# Substitutions in a minibinder against a sigma-70 region 4 protein

The target is an RNA polymerase sigma-70 region 4 domain-containing protein from Eubacteriaceae.

Target sequence: MTKVDSNYKKTEKALYDYKFLKGYIELRKKDLAELDYQGVSATRLSLAKSDNRKISDPVGDEFESLERIKETWGKEIKIKENVISSIDYAISLLDDGERKIVEMKYKKCIRYKDIASFLGYSERQIIRINKRIIEKVGIVLFGIE

Starting minibinder: MEKEEMKEEFEKAYEEAKELLKELKEQKSSIDEMAYLIAMAELRDLYFEGEGTIDEDEFQDAMQELEEIIEQ

Predicted starting complex, target first:
């Protein structure tokens, strides 16, 4: 089976996700800080509900529910920080030209033809270079199968 | 048709993300920011689950358009 194709797509997804993972982590850390500062408020309970989790516990279980929310968000932050660290490491192994292509394609979502025009390459060259980039990054993120 | 259905789901998700972003610019609430990030994640999920059903240029144009609204 073609695990190479699966890792290739997973790698591209990870690079597209990178910017939003950082945003997610920042917002979750802010939410955690507000829970610690004030304790539970109606607003914070509303945030927990809007996160696709239903908080319908009796009033007597409110304290336990808060501890579960904190634990869940802490785990999410840690998992996502590990993903960010892996991507940062993979990117650190690329040269400056390769990093520029990654920035343009995945962070700024620029089309291949426009990247090629900006950098003075043909579109076919950029596609080929990007394929090699994704293969290298994919080895770091997901290993050799 | 599954391809036509996937394109419709992507367009629906795009319009939802766009509406959330407009609300975010008005309110600047962390609740709205999280909903927007989740909606953006759904767009990426649909693109990759569609396995070529949605053209990459169309996907990138949608992401750029949303980014431009944020930067205004």
């Amino acid at each position: 089976m073609t695990k190479v194709d699966s890792n290739y797509k997973k790698t591209e997804k990870a690079l597209y996700d990178y910017k939003f993972l950082k945003g997610y982590i920042e917002l979750r850390k802010k939410d955690l800080a507000e829970l610690d500062y004030q304790g539970v408020s109606a607003t914070r309970l509303s945030l927990a509900k809007s996160d696709n989790r239903k908080i319908s516990d009796p009033v007597g279980d409110e304290f336990e529910s808060l501890e579960r929310i904190k634990e869940t968000w802490g785990k999410e932050i840690k998992i996502k920080e590990n993903v960010i660290s892996s991507i940062d490491y993979a990117i650190s192994l690329l040269d400056d030209g390769e990093r520029k292509i990654v920035e343009m394609k995945y962070k700024k979502c620029i089309r291949y033809k426009d990247i090629a025009s900006f950098l003075g390459y043909s579109e076919r060259q950029i596609i080929r270079i990007n394929k090699r980039i994704i293969e290298k990054v994919g080895i770091v993120l997901f290993g050799i199968e | 048709m599954e391809k036509e259905e996937m394109k419709e789901e992507f367009e629906k998700a795009y319009e939802e993300a766009k509406e959330l972003l407009k609300e975010l610019k008005e309110q600047k609430s962390s609740i709205d920011e999280m909903a927007y990030l989740i909606a953006m994640a759904e767009l990426r999920d649909l693109y990759f689950e569609g396995e070529g059903t949605i053209d990459e240029d169309e996907f990138q144009d949608a992401m750029q358009e949303l980014e431009e609204i944020i930067e205004q």

All structures and binding effects described here are computed predictions, not experimental findings.

## 1. A41L

A41L, in the binder's second helix, increases predicted affinity. Alanine makes no steady contact, whereas leucine reaches target D17 and F20, probably covering more of the aromatic ring with nonpolar surface. Nearby, binder I38 now meets target Y24, and binder R44 trades its salt bridge with target D17 for a hydrogen bond to the Y16 backbone. This variant becomes the parent.

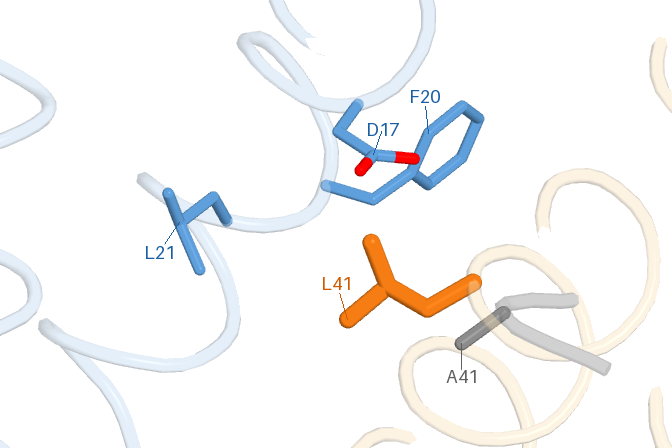
A41L near target D17, F20 and L21, with the old side chain gray, the new one orange and target residues blue. Throughout, dashed lines are the polar contacts of just the one model drawn; a bond that most other predictions lack is treated as absent in the text.

## 2. L37I

With L37I, one turn earlier in that helix, predicted binding is essentially unchanged. Leucine lies against target F20, G23 and L27; isoleucine keeps these contacts and adds Y24. This largely nonpolar patch seems to accept either branching pattern. The parent keeps L37.

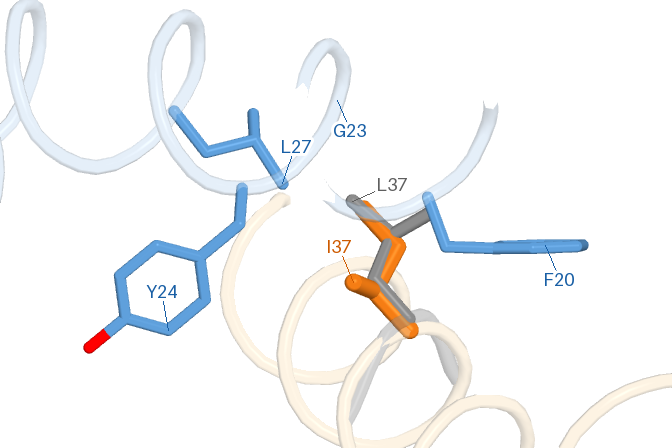
L37I beside target F20, G23, Y24 and L27.

## 3. E33K and E67Y

The variant with E33K in helix 2 and E67Y in helix 3 is predicted to bind far worse. In the parent, binder E33 touches target L27 and binder E67 forms a salt bridge with target K19. The variant cannot be placed reliably, so its contacts are unknown. Removing acidic groups opposite a lysine-rich surface may be costly. Neither substitution is kept.

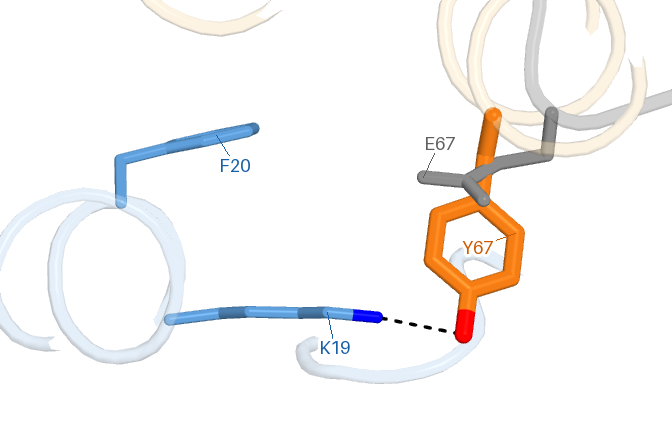
E67Y with target K19 and F20.

## 4. D45Y and E56Q

Predicted affinity falls sharply with D45Y in helix 2 and E56Q in helix 3. Binder D45 normally pairs with target K13, while binder E56 pairs with target K105 and hydrogen-bonds to Y16. The modelled arrangement of the variant is uncertain. Neutral replacements cannot form those salt bridges, a plausible cause, though their effects cannot be separated. The parent stands.

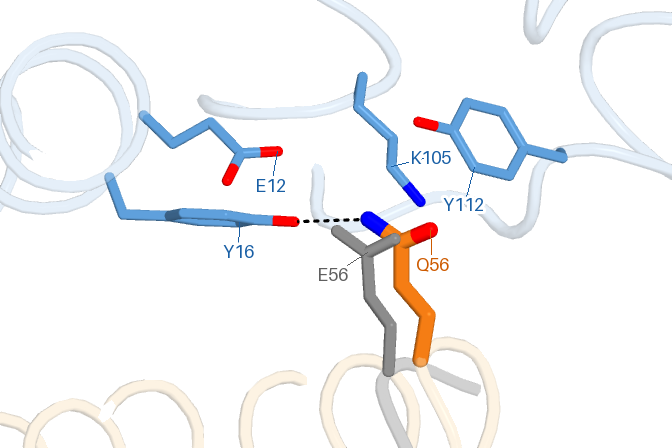
E56Q among target E12, Y16, K105 and Y112.

## 5. M34F and L37V

Combining M34F and L37V in helix 2 leaves predicted affinity about the same. Phenylalanine meets the same target residues as methionine: Y24, L27 and R28. Valine retains target F20 and L27 but exchanges G23 for Y24. The patch appears tolerant of different hydrophobic shapes, although opposing effects could cancel. The pair is not adopted.

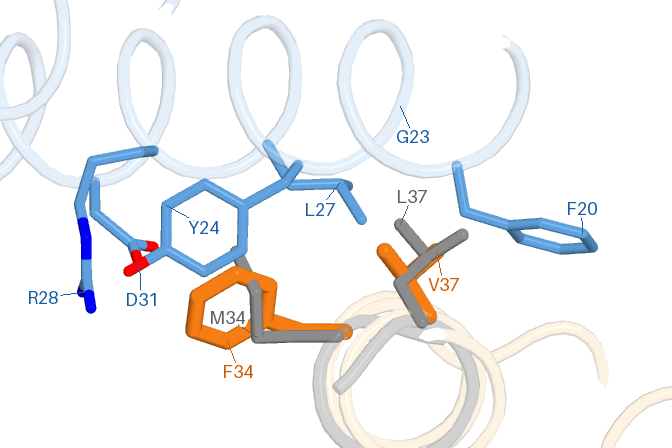
M34F and L37V facing target F20, G23, Y24, L27, R28 and D31.

## 6. K28P and S30D

Predicted binding is stronger with K28P and S30D. Binder position 28 lies in the loop before helix 2 and has no steady target contact as lysine or proline. Binder S30 only grazes target L27, whereas aspartate rests against L27 and K30 and forms a salt bridge with that lysine, despite target E34 nearby.

The new charge pair may help, as may a stiffer loop from proline. Both substitutions enter the parent.

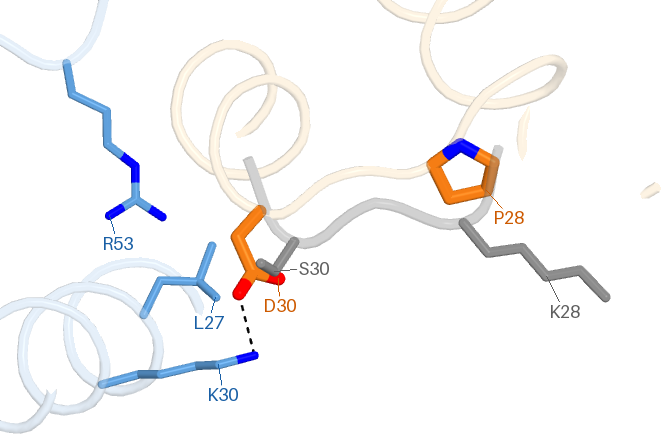
K28P and S30D, with target L27, K30 and R53.

## 7. D30L

D30L decreases predicted affinity. Leucine still touches target L27 and removes the like-charge pairing with target E34, but it loses the contact and salt bridge with target K30. This suggests that charge complementarity is worth more here than added hydrophobic surface. Binder D30 stays.

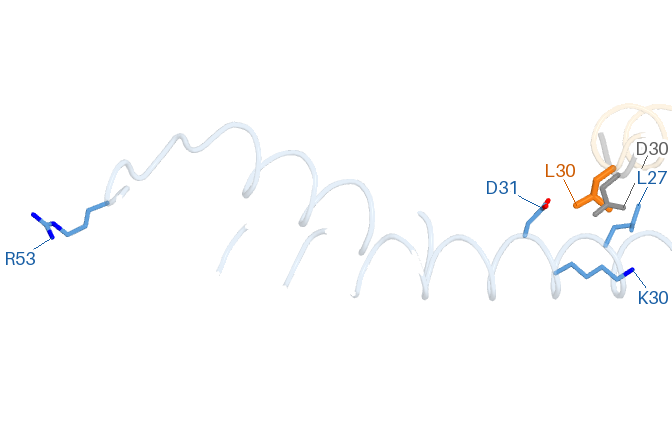
D30L near target L27, K30, D31 and R53.

## 8. D57E and F59L

With D57E and F59L in helix 3, the binder is predicted to bind worse. The longer glutamate adds a salt bridge to the existing contact with target R111, and leucine touches target Y16 as phenylalanine did. However, binder Q60 loses its hydrogen bonds to target Y16 and the I110 backbone. That disturbance may outweigh the new charge pair. The parent is unchanged.

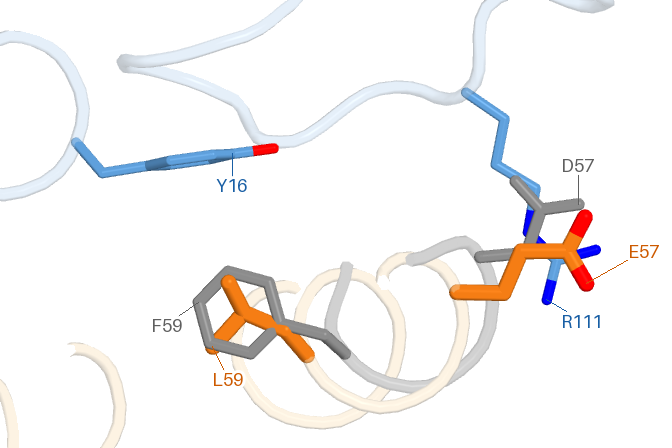
D57E and F59L with target Y16 and R111.

## 9. E67D

E67D, late in helix 3, makes no appreciable difference to predicted binding. Aspartate preserves the salt bridge to target K19 despite being shorter, presumably because the flexible lysine can adjust. The parent retains E67.

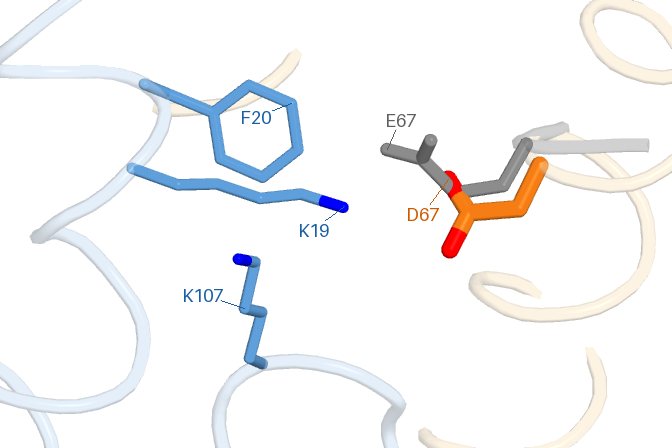
E67D near target K19, F20 and K107.

## 10. M34D and R44V

Predicted affinity holds roughly level with M34D and R44V in helix 2. Aspartate gives up methionine's contact with target Y24, keeps L27 and forms a salt bridge with R28. Valine still touches target Y16 but loses arginine's contact with F20 and its hydrogen bond to the Y16 backbone. Gains and losses may balance, or these contacts may matter little. Neither change is carried forward.

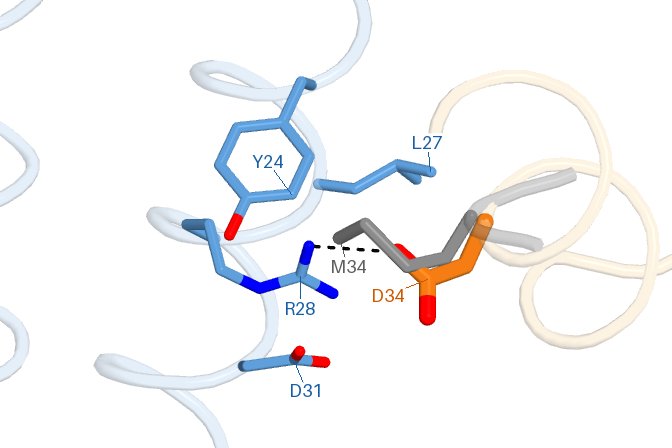
M34D beside target Y24, L27, R28 and D31.

## 11. E56I and D57G

E56I with D57G makes predicted binding much weaker. Isoleucine has no steady target contact, so glutamate's links to target K105 and Y16 disappear. Glycine hydrogen-bonds through its backbone to target R111, which aspartate had touched. Binder Q60 also loses its hold on target Y16, C109 and I110.

The polar network seems to unravel, and glycine may additionally destabilize helix 3. The variant is set aside.

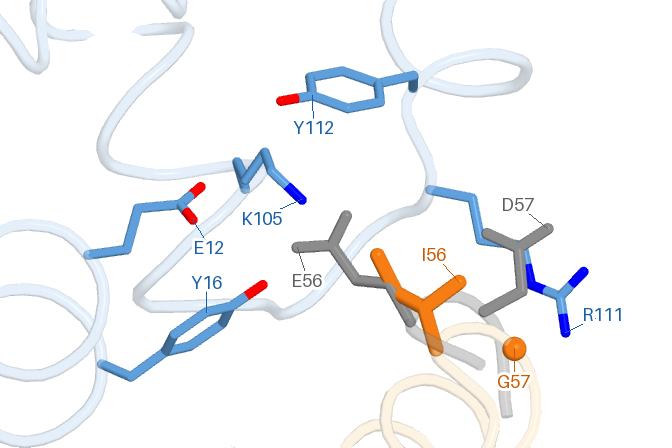
E56I and D57G among target E12, Y16, K105, R111 and Y112.

## 12. L41Y and Q60S

A large decrease in predicted affinity follows L41Y and Q60S. Tyrosine keeps leucine's contact with target D17 but loses F20. Binder Q60 had touched target C109 and hydrogen-bonded to Y16 and the I110 backbone; the shorter serine bonds to target K105 instead. Both helices lose interactions, and either substitution could be responsible. The parent keeps L41 and Q60.

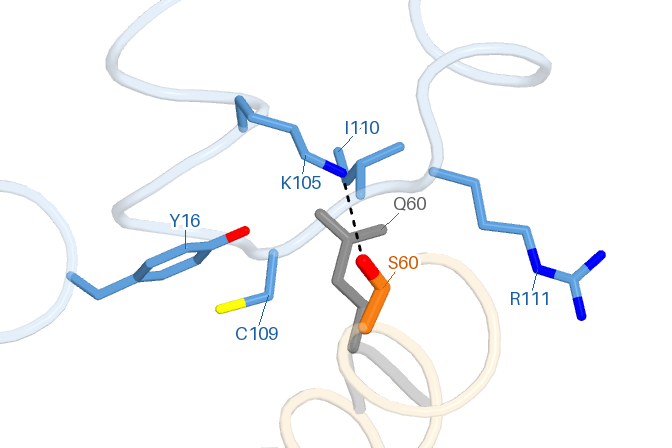
Q60S with target Y16, K105, C109, I110 and R111.

## 13. F48Y

F48Y, late in helix 2, is predicted to bind worse. Both rings sit against target K9, E12, K13 and Y16, and tyrosine adds a hydrogen bond to E12. Meanwhile, binder E56 loses its hydrogen bond to target Y16. The extra hydroxyl may disturb the neighboring network more than its own bond repays. F48 is retained.

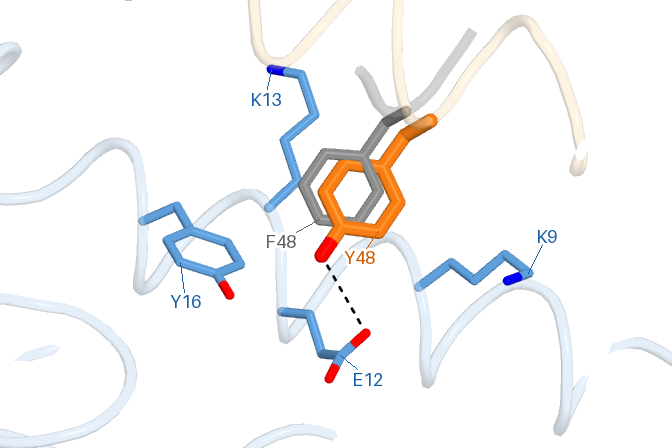
F48Y against target K9, E12, K13 and Y16.

## 14. E33W and F48Y

Predicted binding is far weaker when E33W accompanies F48Y. Tyrosine again bonds to target E12, and binder E56 again loses its bond to target Y16. Tryptophan touches target L27, just as glutamate does. The drop exceeds that of F48Y alone, suggesting a further cost from E33W that its contacts do not explain. The parent remains in place.

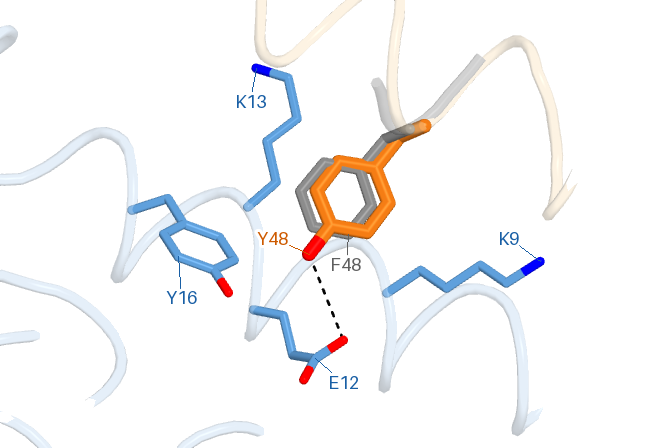
F48Y in the E33W variant, with target K9, E12, K13 and Y16.

## 15. D45L and M63K

Together, D45L in helix 2 and M63K in helix 3 greatly decrease predicted affinity. In the parent, binder D45 pairs with target K13 and binder M63 touches target C109. No dependable binding geometry emerges for the variant. Losing an acid while adding a lysine may suit this basic surface poorly. Both substitutions are dropped.

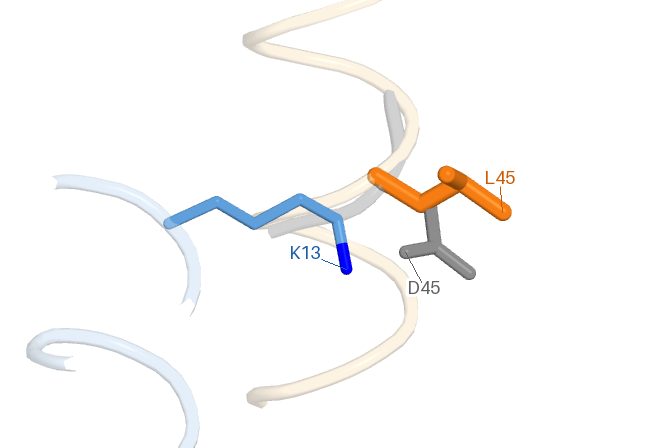
D45L near target K13, with the variant overlaid on the parent's pose.

## 16. R44T and M63N

The variant carrying R44T and M63N is predicted to bind better. Arginine had contacted target Y16 and F20 and bonded to the Y16 backbone; threonine only brushes K13, Y16 and D17. Asparagine preserves methionine's contact with target C109, and binder D57 gains a salt bridge to target R111.

The contacts do not clearly explain the gain. Smaller side chains might let the helices settle, but R44V with M34D gave no such benefit, and neither substitution is isolated here. This variant becomes the parent.

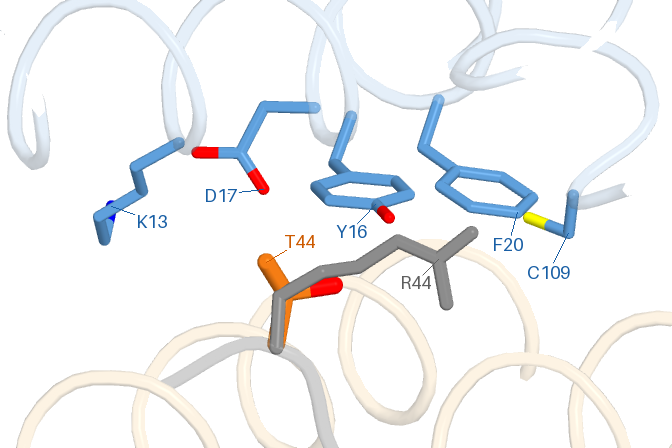
R44T with target K13, Y16, D17, F20 and C109.

## 17. Q60R and Q64A

Predicted affinity drops steeply with Q60R and Q64A in helix 3. Arginine still touches target C109 but lacks glutamine's hydrogen bonds to Y16 and the I110 backbone, and it brings positive charge against target R111. Alanine loses binder Q64's contact and backbone hydrogen bond with target C109. Farther away, binder D30 disengages from target L27 and K30. The variant is not kept.

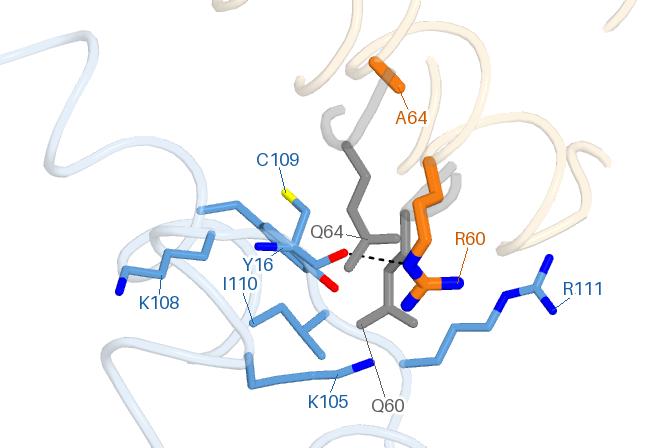
Q60R and Q64A near target Y16, K105, K108, C109, I110 and R111.

## 18. Q60R

On its own, Q60R also makes predicted binding much weaker. The hydrogen bonds to target Y16 and I110 again vanish, and arginine again sits against target R111. Q60R therefore suffices for a large loss, leaving the effect of Q64A unresolved. Glutamine probably suits this site because it is uncharged and has the reach to link the target's helix and loop. Q60 stays.

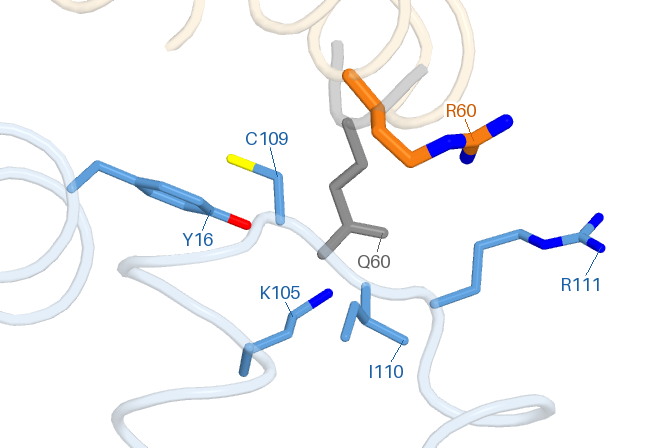
Q60R among target Y16, K105, C109, I110 and R111.

## 19. E33K and E67Y

On the current parent, E33K and E67Y decrease predicted affinity. Unlike variant 3, this one yields interpretable contacts. Lysine keeps glutamate's contact with target L27, while tyrosine lies against target K19 and K107 without the former salt bridge to K19. Binder Q64 also lets go of target C109. The new aromatic contacts apparently fail to offset these losses and the altered charge. The parent is retained.

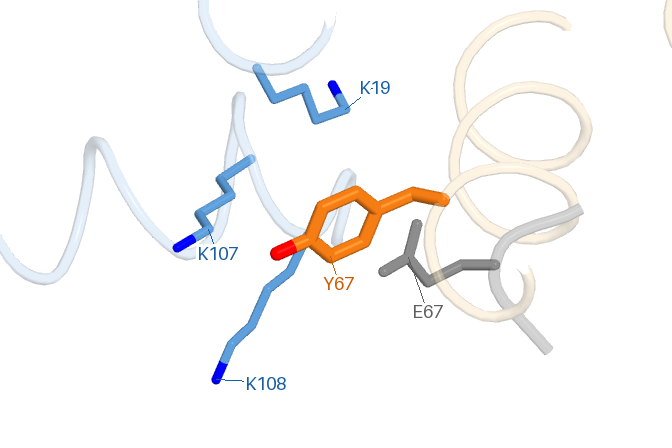
E67Y beside target K19, K107 and K108.

## What the predictions favor

The best design overall is variant 16, which carries K28P, S30D, A41L, R44T and M63N. It is predicted to bind far better than the starting design, and its interface is modelled with confidence.

Final sequence: MEKEEMKEEFEKAYEEAKELLKELKEQPSDIDEMAYLIAMLELTDLYFEGEGTIDEDEFQDANQELEEIIEQ

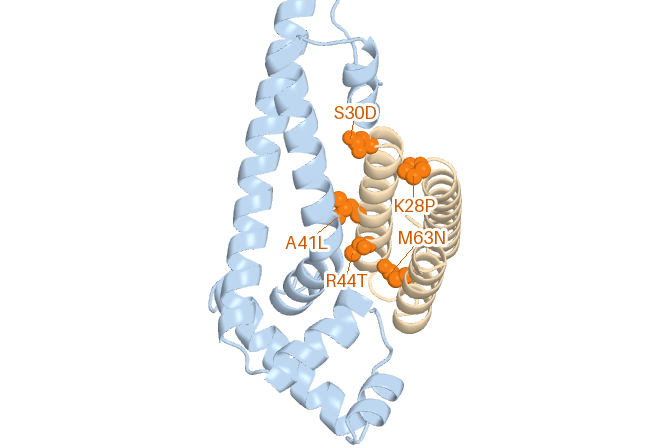
The final complex, with the target pale blue, the binder pale orange and side chains that differ from the start as orange spheres.

Along binder helix 2, the predictions favor nonpolar side chains facing target F20, Y24 and L27. Leucine at 41 is the best-isolated gain, supported by L37, I38 and M40. Positions 34 and 37 appear tolerant of alternatives, and position 44 does not need arginine. At 48, phenylalanine is preferred to tyrosine.

On helix 3, the predictions favor glutamine at 60, linking target Y16 to the I110 backbone. Binder F59 rests on Y16, and N63 and Q64 meet target C109.

Around these contacts, the target's basic residues appear to favor acidic partners: binder D30 for target K30, D45 for K13, E56 for K105, D57 and D61 for R111, and glutamate or aspartate at 67 for K19. Only position 30 has its charge removed in isolation; the other pairings rest on combined substitutions or modelled contacts.

The predictions argue against arginine at 60, tryptophan at 33 alongside Y48, and combinations that remove the acids at 45, 56 or 67. They also disfavor changes that gain a local contact while breaking the hydrogen bonds from binder E56 or Q60 to target Y16.